The target is a DUF3037 domain-containing protein from Solirubrobacterales, possibly a single domain of a larger protein.

Target sequence: MPEVFQYAVLQVVPSIERGERLNVGVVVHARRLRFLEVAIRLDEARLRALAPDLDLDALREHLDGLARVAAGDPTAGAVAALERSERFHWLVAPSSTIVQAGPVHTGLCEDADAVVARLLRELVG

The starting design is a 65-residue minibinder: MSEEELKTLKKISKKVDEIQEALKGMPLAIVWIAPFESDDGGPSVALKIIDEKGNEYFFVYYLNQ

The site on the target combines helical residues (Arg31, Arg84, Ser85, Glu86, His89, Trp90 and Val92) with loop residues (Leu82, Glu83 and Ala93 through Ser96). The binder faces it with three strands and a loop. All structures and binding effects described here come from computation, and none from laboratory measurement. Each variant edits the incumbent, the best binder so far, and is compared with it.

What does Asp39→Gln do in the binder's loop?

Prediction: A loss, with no reliable pose for the variant. Asp39 hydrogen-bonds to the target's Ser85 side chain and the backbone of Arg84 and Ser85, while its own backbone bonds to Arg31 and Glu83. Glutamine removes a like charge near Glu83, but is probably too long for this network.

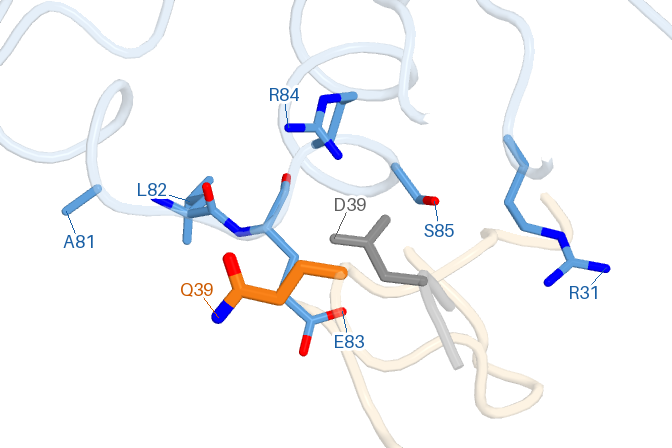
Asp39→Gln overlaid on the incumbent's pose near Arg31 and Glu83 to Ser85, with the old side chain gray, the new one orange and target residues blue. Here and below, any dashes link polar atoms that lie close in one sampled model; a bond that most other predictions lack is treated as absent in the text.

How does Glu37→Ile fare on the first strand?

Prediction: The edit is predicted to be deleterious. Glu37 lies against the target's Arg31 and forms a salt bridge with it, whereas the variant has no dependable placement. Isoleucine gives up the charge, and its branch close to the backbone may keep it from compensating through packing.

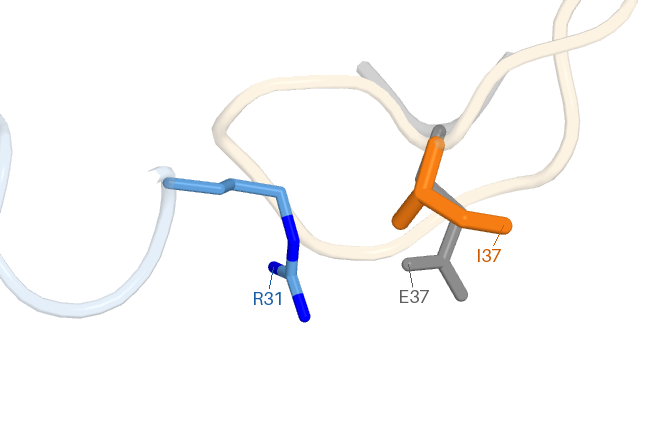
Glu37→Ile beside the target's Arg31.

What follows from Glu56→Leu on the third strand?

Prediction: A loss, and the binding mode becomes uncertain. Glu56 hydrogen-bonds to the target's Ser96. Leucine's side chain cannot, which plausibly loosens this edge of the interface.

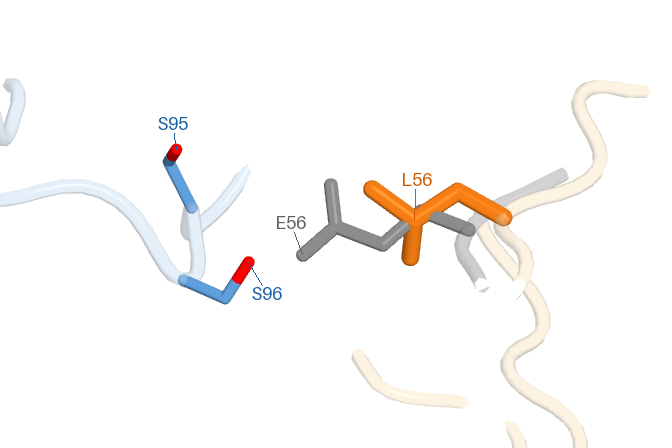
Glu56→Leu on the incumbent's pose, by the target's Ser95 and Ser96.

And Gly41→Ala/Glu56→Asn?

Prediction: The pair is predicted to be damaging, and no convincing complex emerges. Gly41, on the second strand, only grazes the target's Arg31. Asparagine is polar but shorter than Glu56 and may fall short of the target's Ser96, though either edit could be responsible.

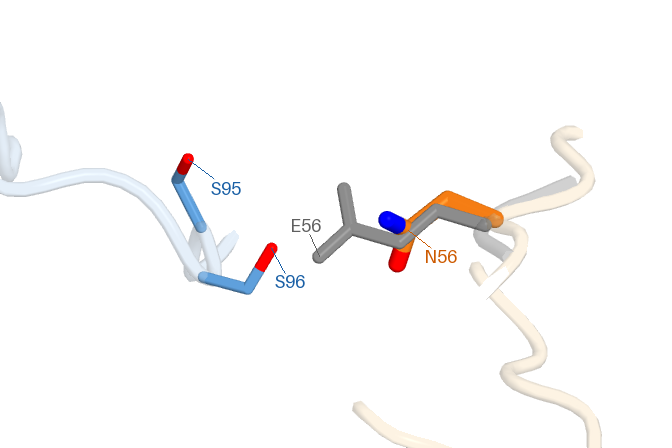
Glu56→Asn overlaid near the target's Ser95 and Ser96.

What is the effect of Trp32→Tyr on the first strand?

Prediction: A large gain, making this variant the incumbent. Trp32 rests on the target's His89, Ala93 and Pro94. Tyrosine keeps those contacts, reaches Val92 and hydrogen-bonds to His89, which now also packs against the binder's Ala46. A smaller ring with a polar tip seems to suit this partly polar surface.

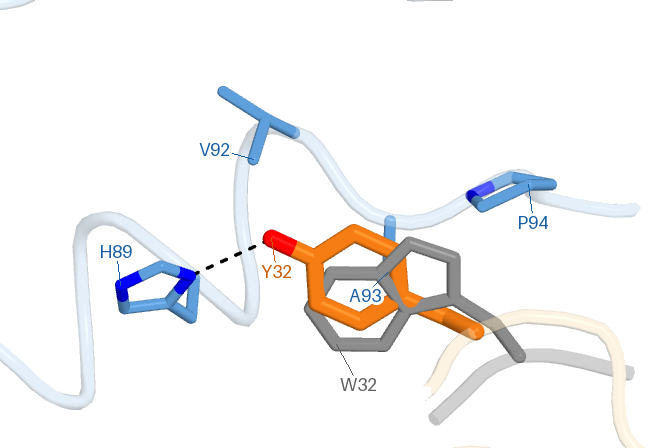
Trp32→Tyr among the target's His89, Val92, Ala93 and Pro94.

How does the binder respond to Lys10→Arg/Phe59→Tyr?

Prediction: The pair is predicted to be beneficial and is carried forward. Position 10 is in the binder's helix and position 59 on its third strand. Neither touches the target steadily before or after, so the contacts do not explain the gain.

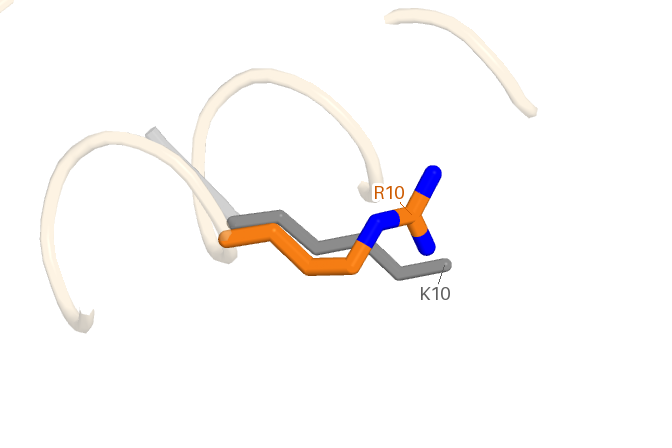
Lys10→Arg, with no target residue near enough to draw.

What about Val31→Ile/Glu37→Asp/Val60→Leu?

Prediction: A large loss, without a trustworthy pose. The binder's Val31 brushes the target's Pro94, Glu37 pairs with the target's Arg31, and Val60 packs against its Glu86. Shortening the acid and enlarging both valines could each disturb the fit.

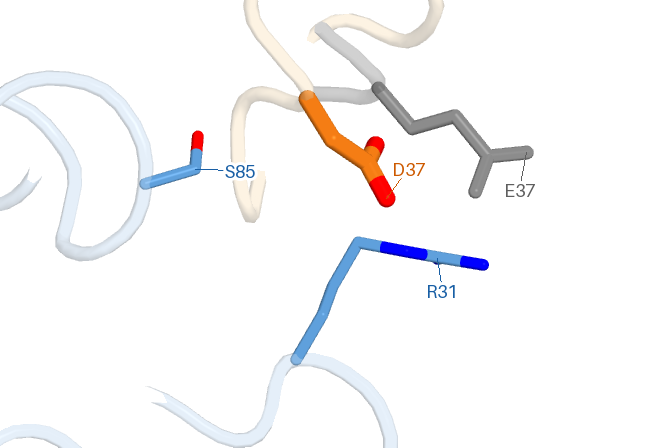
Glu37→Asp overlaid near the target's Arg31 and Ser85.

Where does Tyr32→Trp/Ala34→Arg/Ser44→Ala lead?

Prediction: The combination is predicted to be highly damaging, and its placement is unresolved. Tyrosine's hydroxyl near the target's His89 is gone, and a long, charged arginine replaces Ala34, which only skims that histidine. The binder's Ser44 has no lasting target contact. The three effects cannot be separated here.

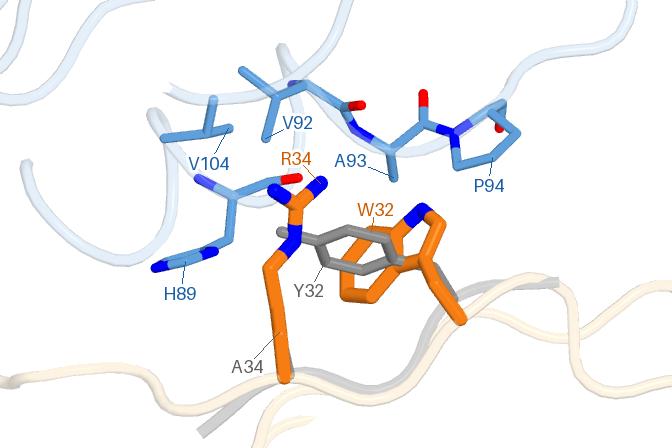
Tyr32→Trp/Ala34→Arg on the incumbent's pose, near the target's His89 and Val92 to Pro94.

What does Tyr62→His change on the third strand?

Prediction: The edit is predicted to be neutral, so the incumbent stays. Both rings hydrogen-bond to the target's Glu86, suggesting that a donor matters more here than ring size.

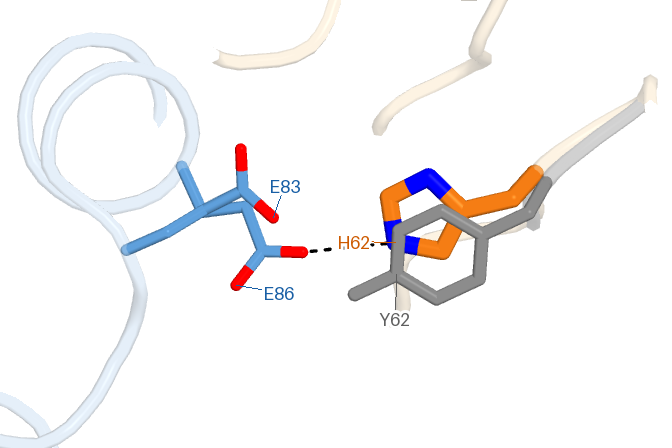
Tyr62→His with the target's Glu83 and Glu86.

How does Tyr32→Met/Glu37→Trp/Ala46→His compare?

Prediction: A large loss. Met32 still touches the target's His89 and Ala93, but gives up the hydrogen bond and the packing on Val92 and Pro94. Trp37 makes no stable contact, and the binder's Asp39 loses contacts with the target's Arg31, Glu83 and Arg84.

There are additions: His46 bonds to the target's His89 and packs on Glu86, while the binder's Ser38 engages Glu86 and its Val31 meets Pro94. These apparently cannot make up for what is lost.

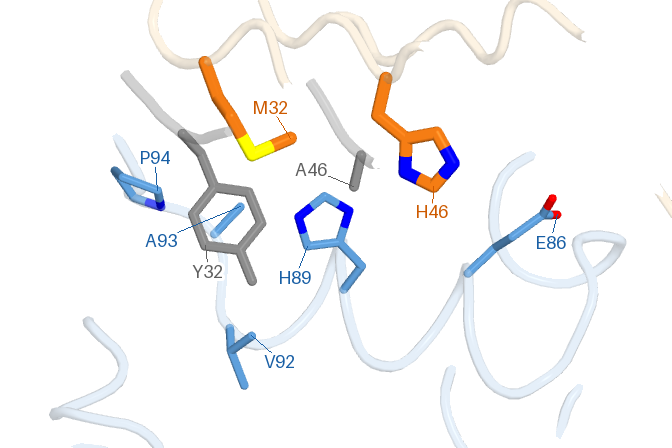
Tyr32→Met/Ala46→His near the target's Glu86, His89 and Val92 to Pro94.

What does Tyr32→Trp do alone?

Prediction: The reversion is predicted to be strongly deleterious, leaving no credible pose. This isolates position 32: tryptophan is bulkier and lacks the hydroxyl, so it probably cannot reproduce tyrosine's bond to the target's His89.

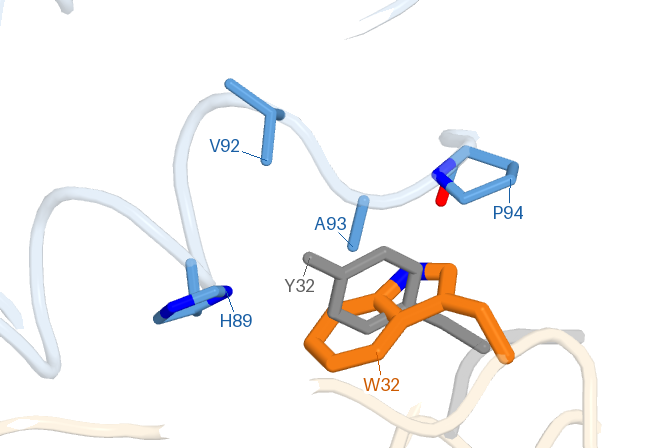
Tyr32→Trp overlaid by the target's His89, Val92, Ala93 and Pro94.

And Ile30→Leu/Tyr32→Trp/Tyr62→His?

Prediction: A large loss, with the docking in doubt. The binder's Ile30 has no steady target contact, and histidine alone preserves the bond from position 62 to the target's Glu86. Tryptophan is the likeliest cause, since it brings a large predicted loss by itself.

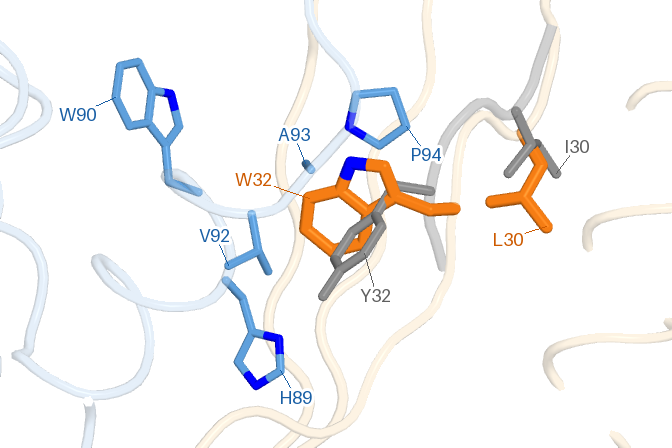
Ile30→Leu/Tyr32→Trp overlaid near the target's His89, Trp90 and Pro94.

What comes of Lys48→Gly/Glu56→Gln/Phe58→Leu?

Prediction: These edits are predicted to be very damaging, and no firm arrangement is found. Lys48, on the second strand, bonds to the backbone of the target's Pro94; Glu56 bonds to the side chain and backbone of Ser96; and Phe58 nestles against Leu82, His89 and Trp90. Removing a donor, a charge and an aromatic ring together may weaken all these attachments.

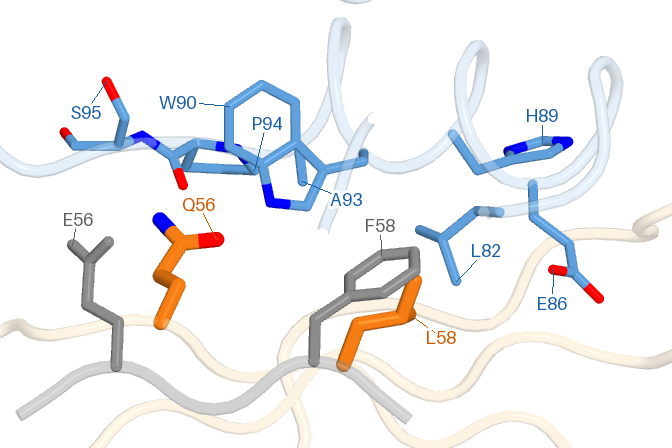
Glu56→Gln/Phe58→Leu overlaid near the target's Leu82, His89, Trp90 and Ser95.

How does Glu37→Asp/Asp39→Ser perform?

Prediction: A large loss, and the complex cannot be placed with confidence. Both side chains get shorter. Asp37 may reach the target's Arg31 less well, while Ser39 lacks the carboxylate that suits the backbone around the target's Arg84 and Ser85.

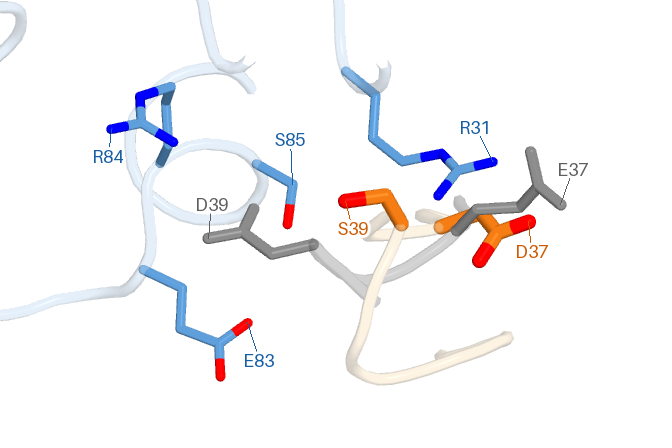
Glu37→Asp/Asp39→Ser overlaid by the target's Arg31 and Glu83 to Ser85.

What happens with Glu37→Met/Phe58→Leu/Val60→Met?

Prediction: The set is predicted to be deleterious. Met37 loses the salt bridge but still packs on the target's Arg31 and adds a backbone bond to Ser85, while the binder's Asp39 loses its own backbone bonds to both. Met60 keeps valine's contact with the target's Glu86. Leu58 retains the target's Trp90 but no longer reaches Leu82 or His89, a plausible though unisolated contributor.

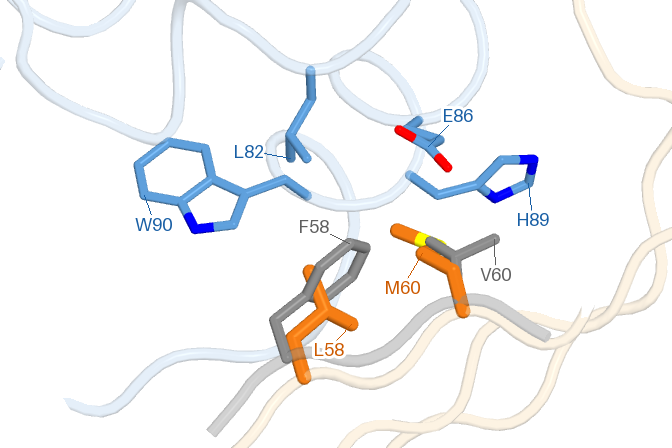
Phe58→Leu/Val60→Met with the target's Leu82, Glu86, His89 and Trp90.

What is the outcome of Phe36→Leu/Phe58→Tyr/Tyr62→Met?

Prediction: A large loss, with no settled pose. Phe36, on the first strand, covers the target's Ser85, Glu86 and His89, and leucine offers less surface. Tyr58 brings a hydroxyl to a largely nonpolar patch, and Met62 cannot donate a hydrogen bond to the target's Glu86. Any of these could matter.

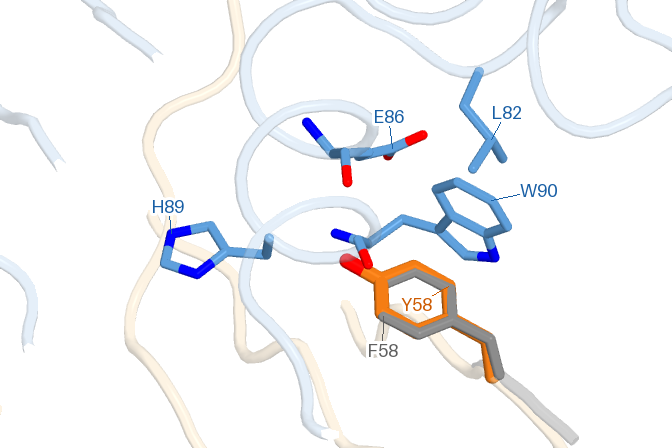
Phe58→Tyr overlaid among the target's Leu82, Glu86, His89 and Trp90.

What does Tyr32→Phe do?

Prediction: The edit is predicted to be severely damaging, and the pose becomes unreliable. Only the hydroxyl is removed, which is the clearest evidence that tyrosine's bond to the target's His89 matters beyond the packing of its ring.

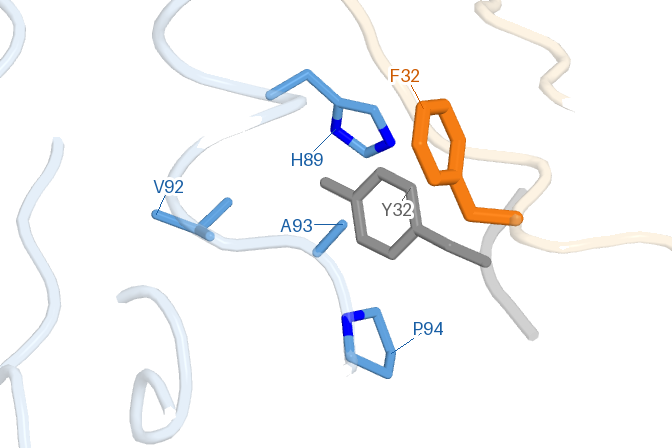
Tyr32→Phe beside the target's His89, Val92, Ala93 and Pro94.

How about Asp39→Met/Lys48→Met/Glu56→Ala?

Prediction: A large loss, without a well-defined complex. The old side chains hydrogen-bond to the target at Arg84 and Ser85, at Pro94, and at Ser96, respectively. Their nonpolar replacements probably leave those groups without partners.

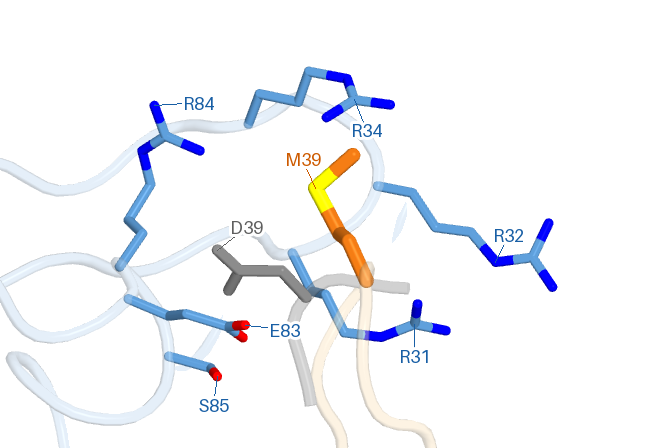
Asp39→Met overlaid near the target's Arg31 and Glu83 to Ser85.

What results from Lys7→Glu/Pro35→Gly/Glu37→Leu?

Prediction: The trio is predicted to be advantageous and becomes the incumbent. Position 7, in the helix, and position 35, on the first strand, make no steady target contact before or after. Leu37 packs on the target's Arg31 without a salt bridge, so that charge pair is dispensable in this setting.

The binder's Ile30 and Ile50 now meet the target's Pro94 and Ser95, respectively. Its Tyr32 stops packing on the target's His89 and Val92 but keeps the hydrogen bond. Glycine's flexibility may let the strands resettle, though no single edit can be credited.

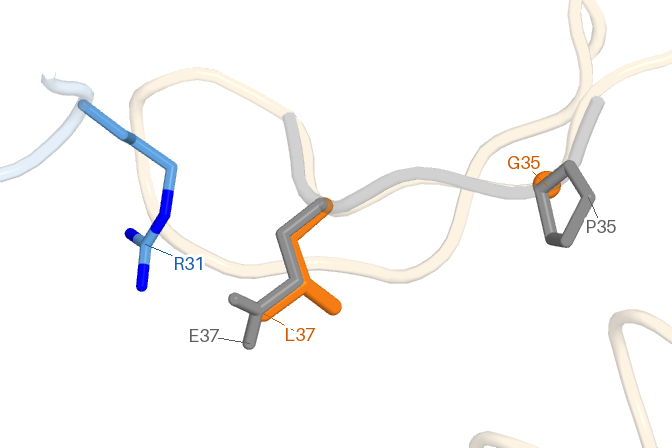
Pro35→Gly/Glu37→Leu near the target's Arg31.

This variant is the best overall, with a confidently modelled interface and a large predicted gain over the start. It carries Lys7→Glu/Lys10→Arg/Trp32→Tyr/Pro35→Gly/Glu37→Leu/Phe59→Tyr.

Final sequence: MSEEELETLRKISKKVDEIQEALKGMPLAIVYIAGFLSDDGGPSVALKIIDEKGNEYFYVYYLNQ

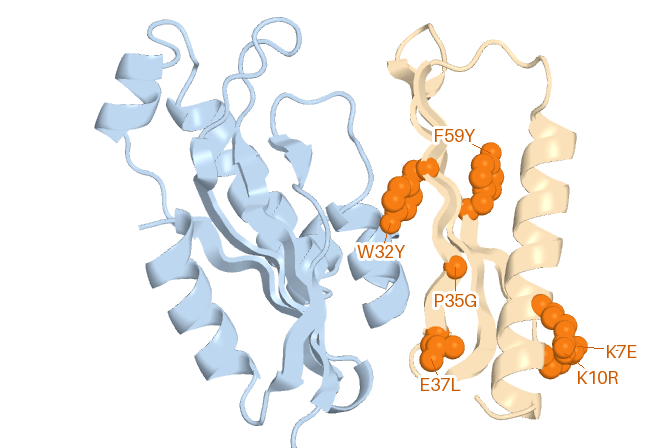
The final complex, with the target pale blue, the binder pale orange and side chains that differ from the start as orange spheres.

For this target, the predictions favor well-placed hydrogen bonds around an aromatic center. The binder's position 32 does best with tyrosine, which bonds to the target's His89 and lies over Ala93 and Pro94. Position 39 favors a short acid for the target's Arg84 and Ser85, and position 56 a glutamate for Ser96. At position 62, either tyrosine or histidine serves the target's Glu86.

The predictions also favor keeping the binder's Phe36 and Phe58 around the target's His89, and its Lys48 against the Pro94 backbone, although these are only changed alongside other edits. Position 37 appears to need a side chain that lies along the target's Arg31: glutamate, or leucine in the company of Glu7 and Gly35. The single edits to avoid are phenylalanine or tryptophan at binder position 32, isoleucine at 37, glutamine at 39 and leucine at 56, and stripping several polar contacts at once is also predicted to be costly.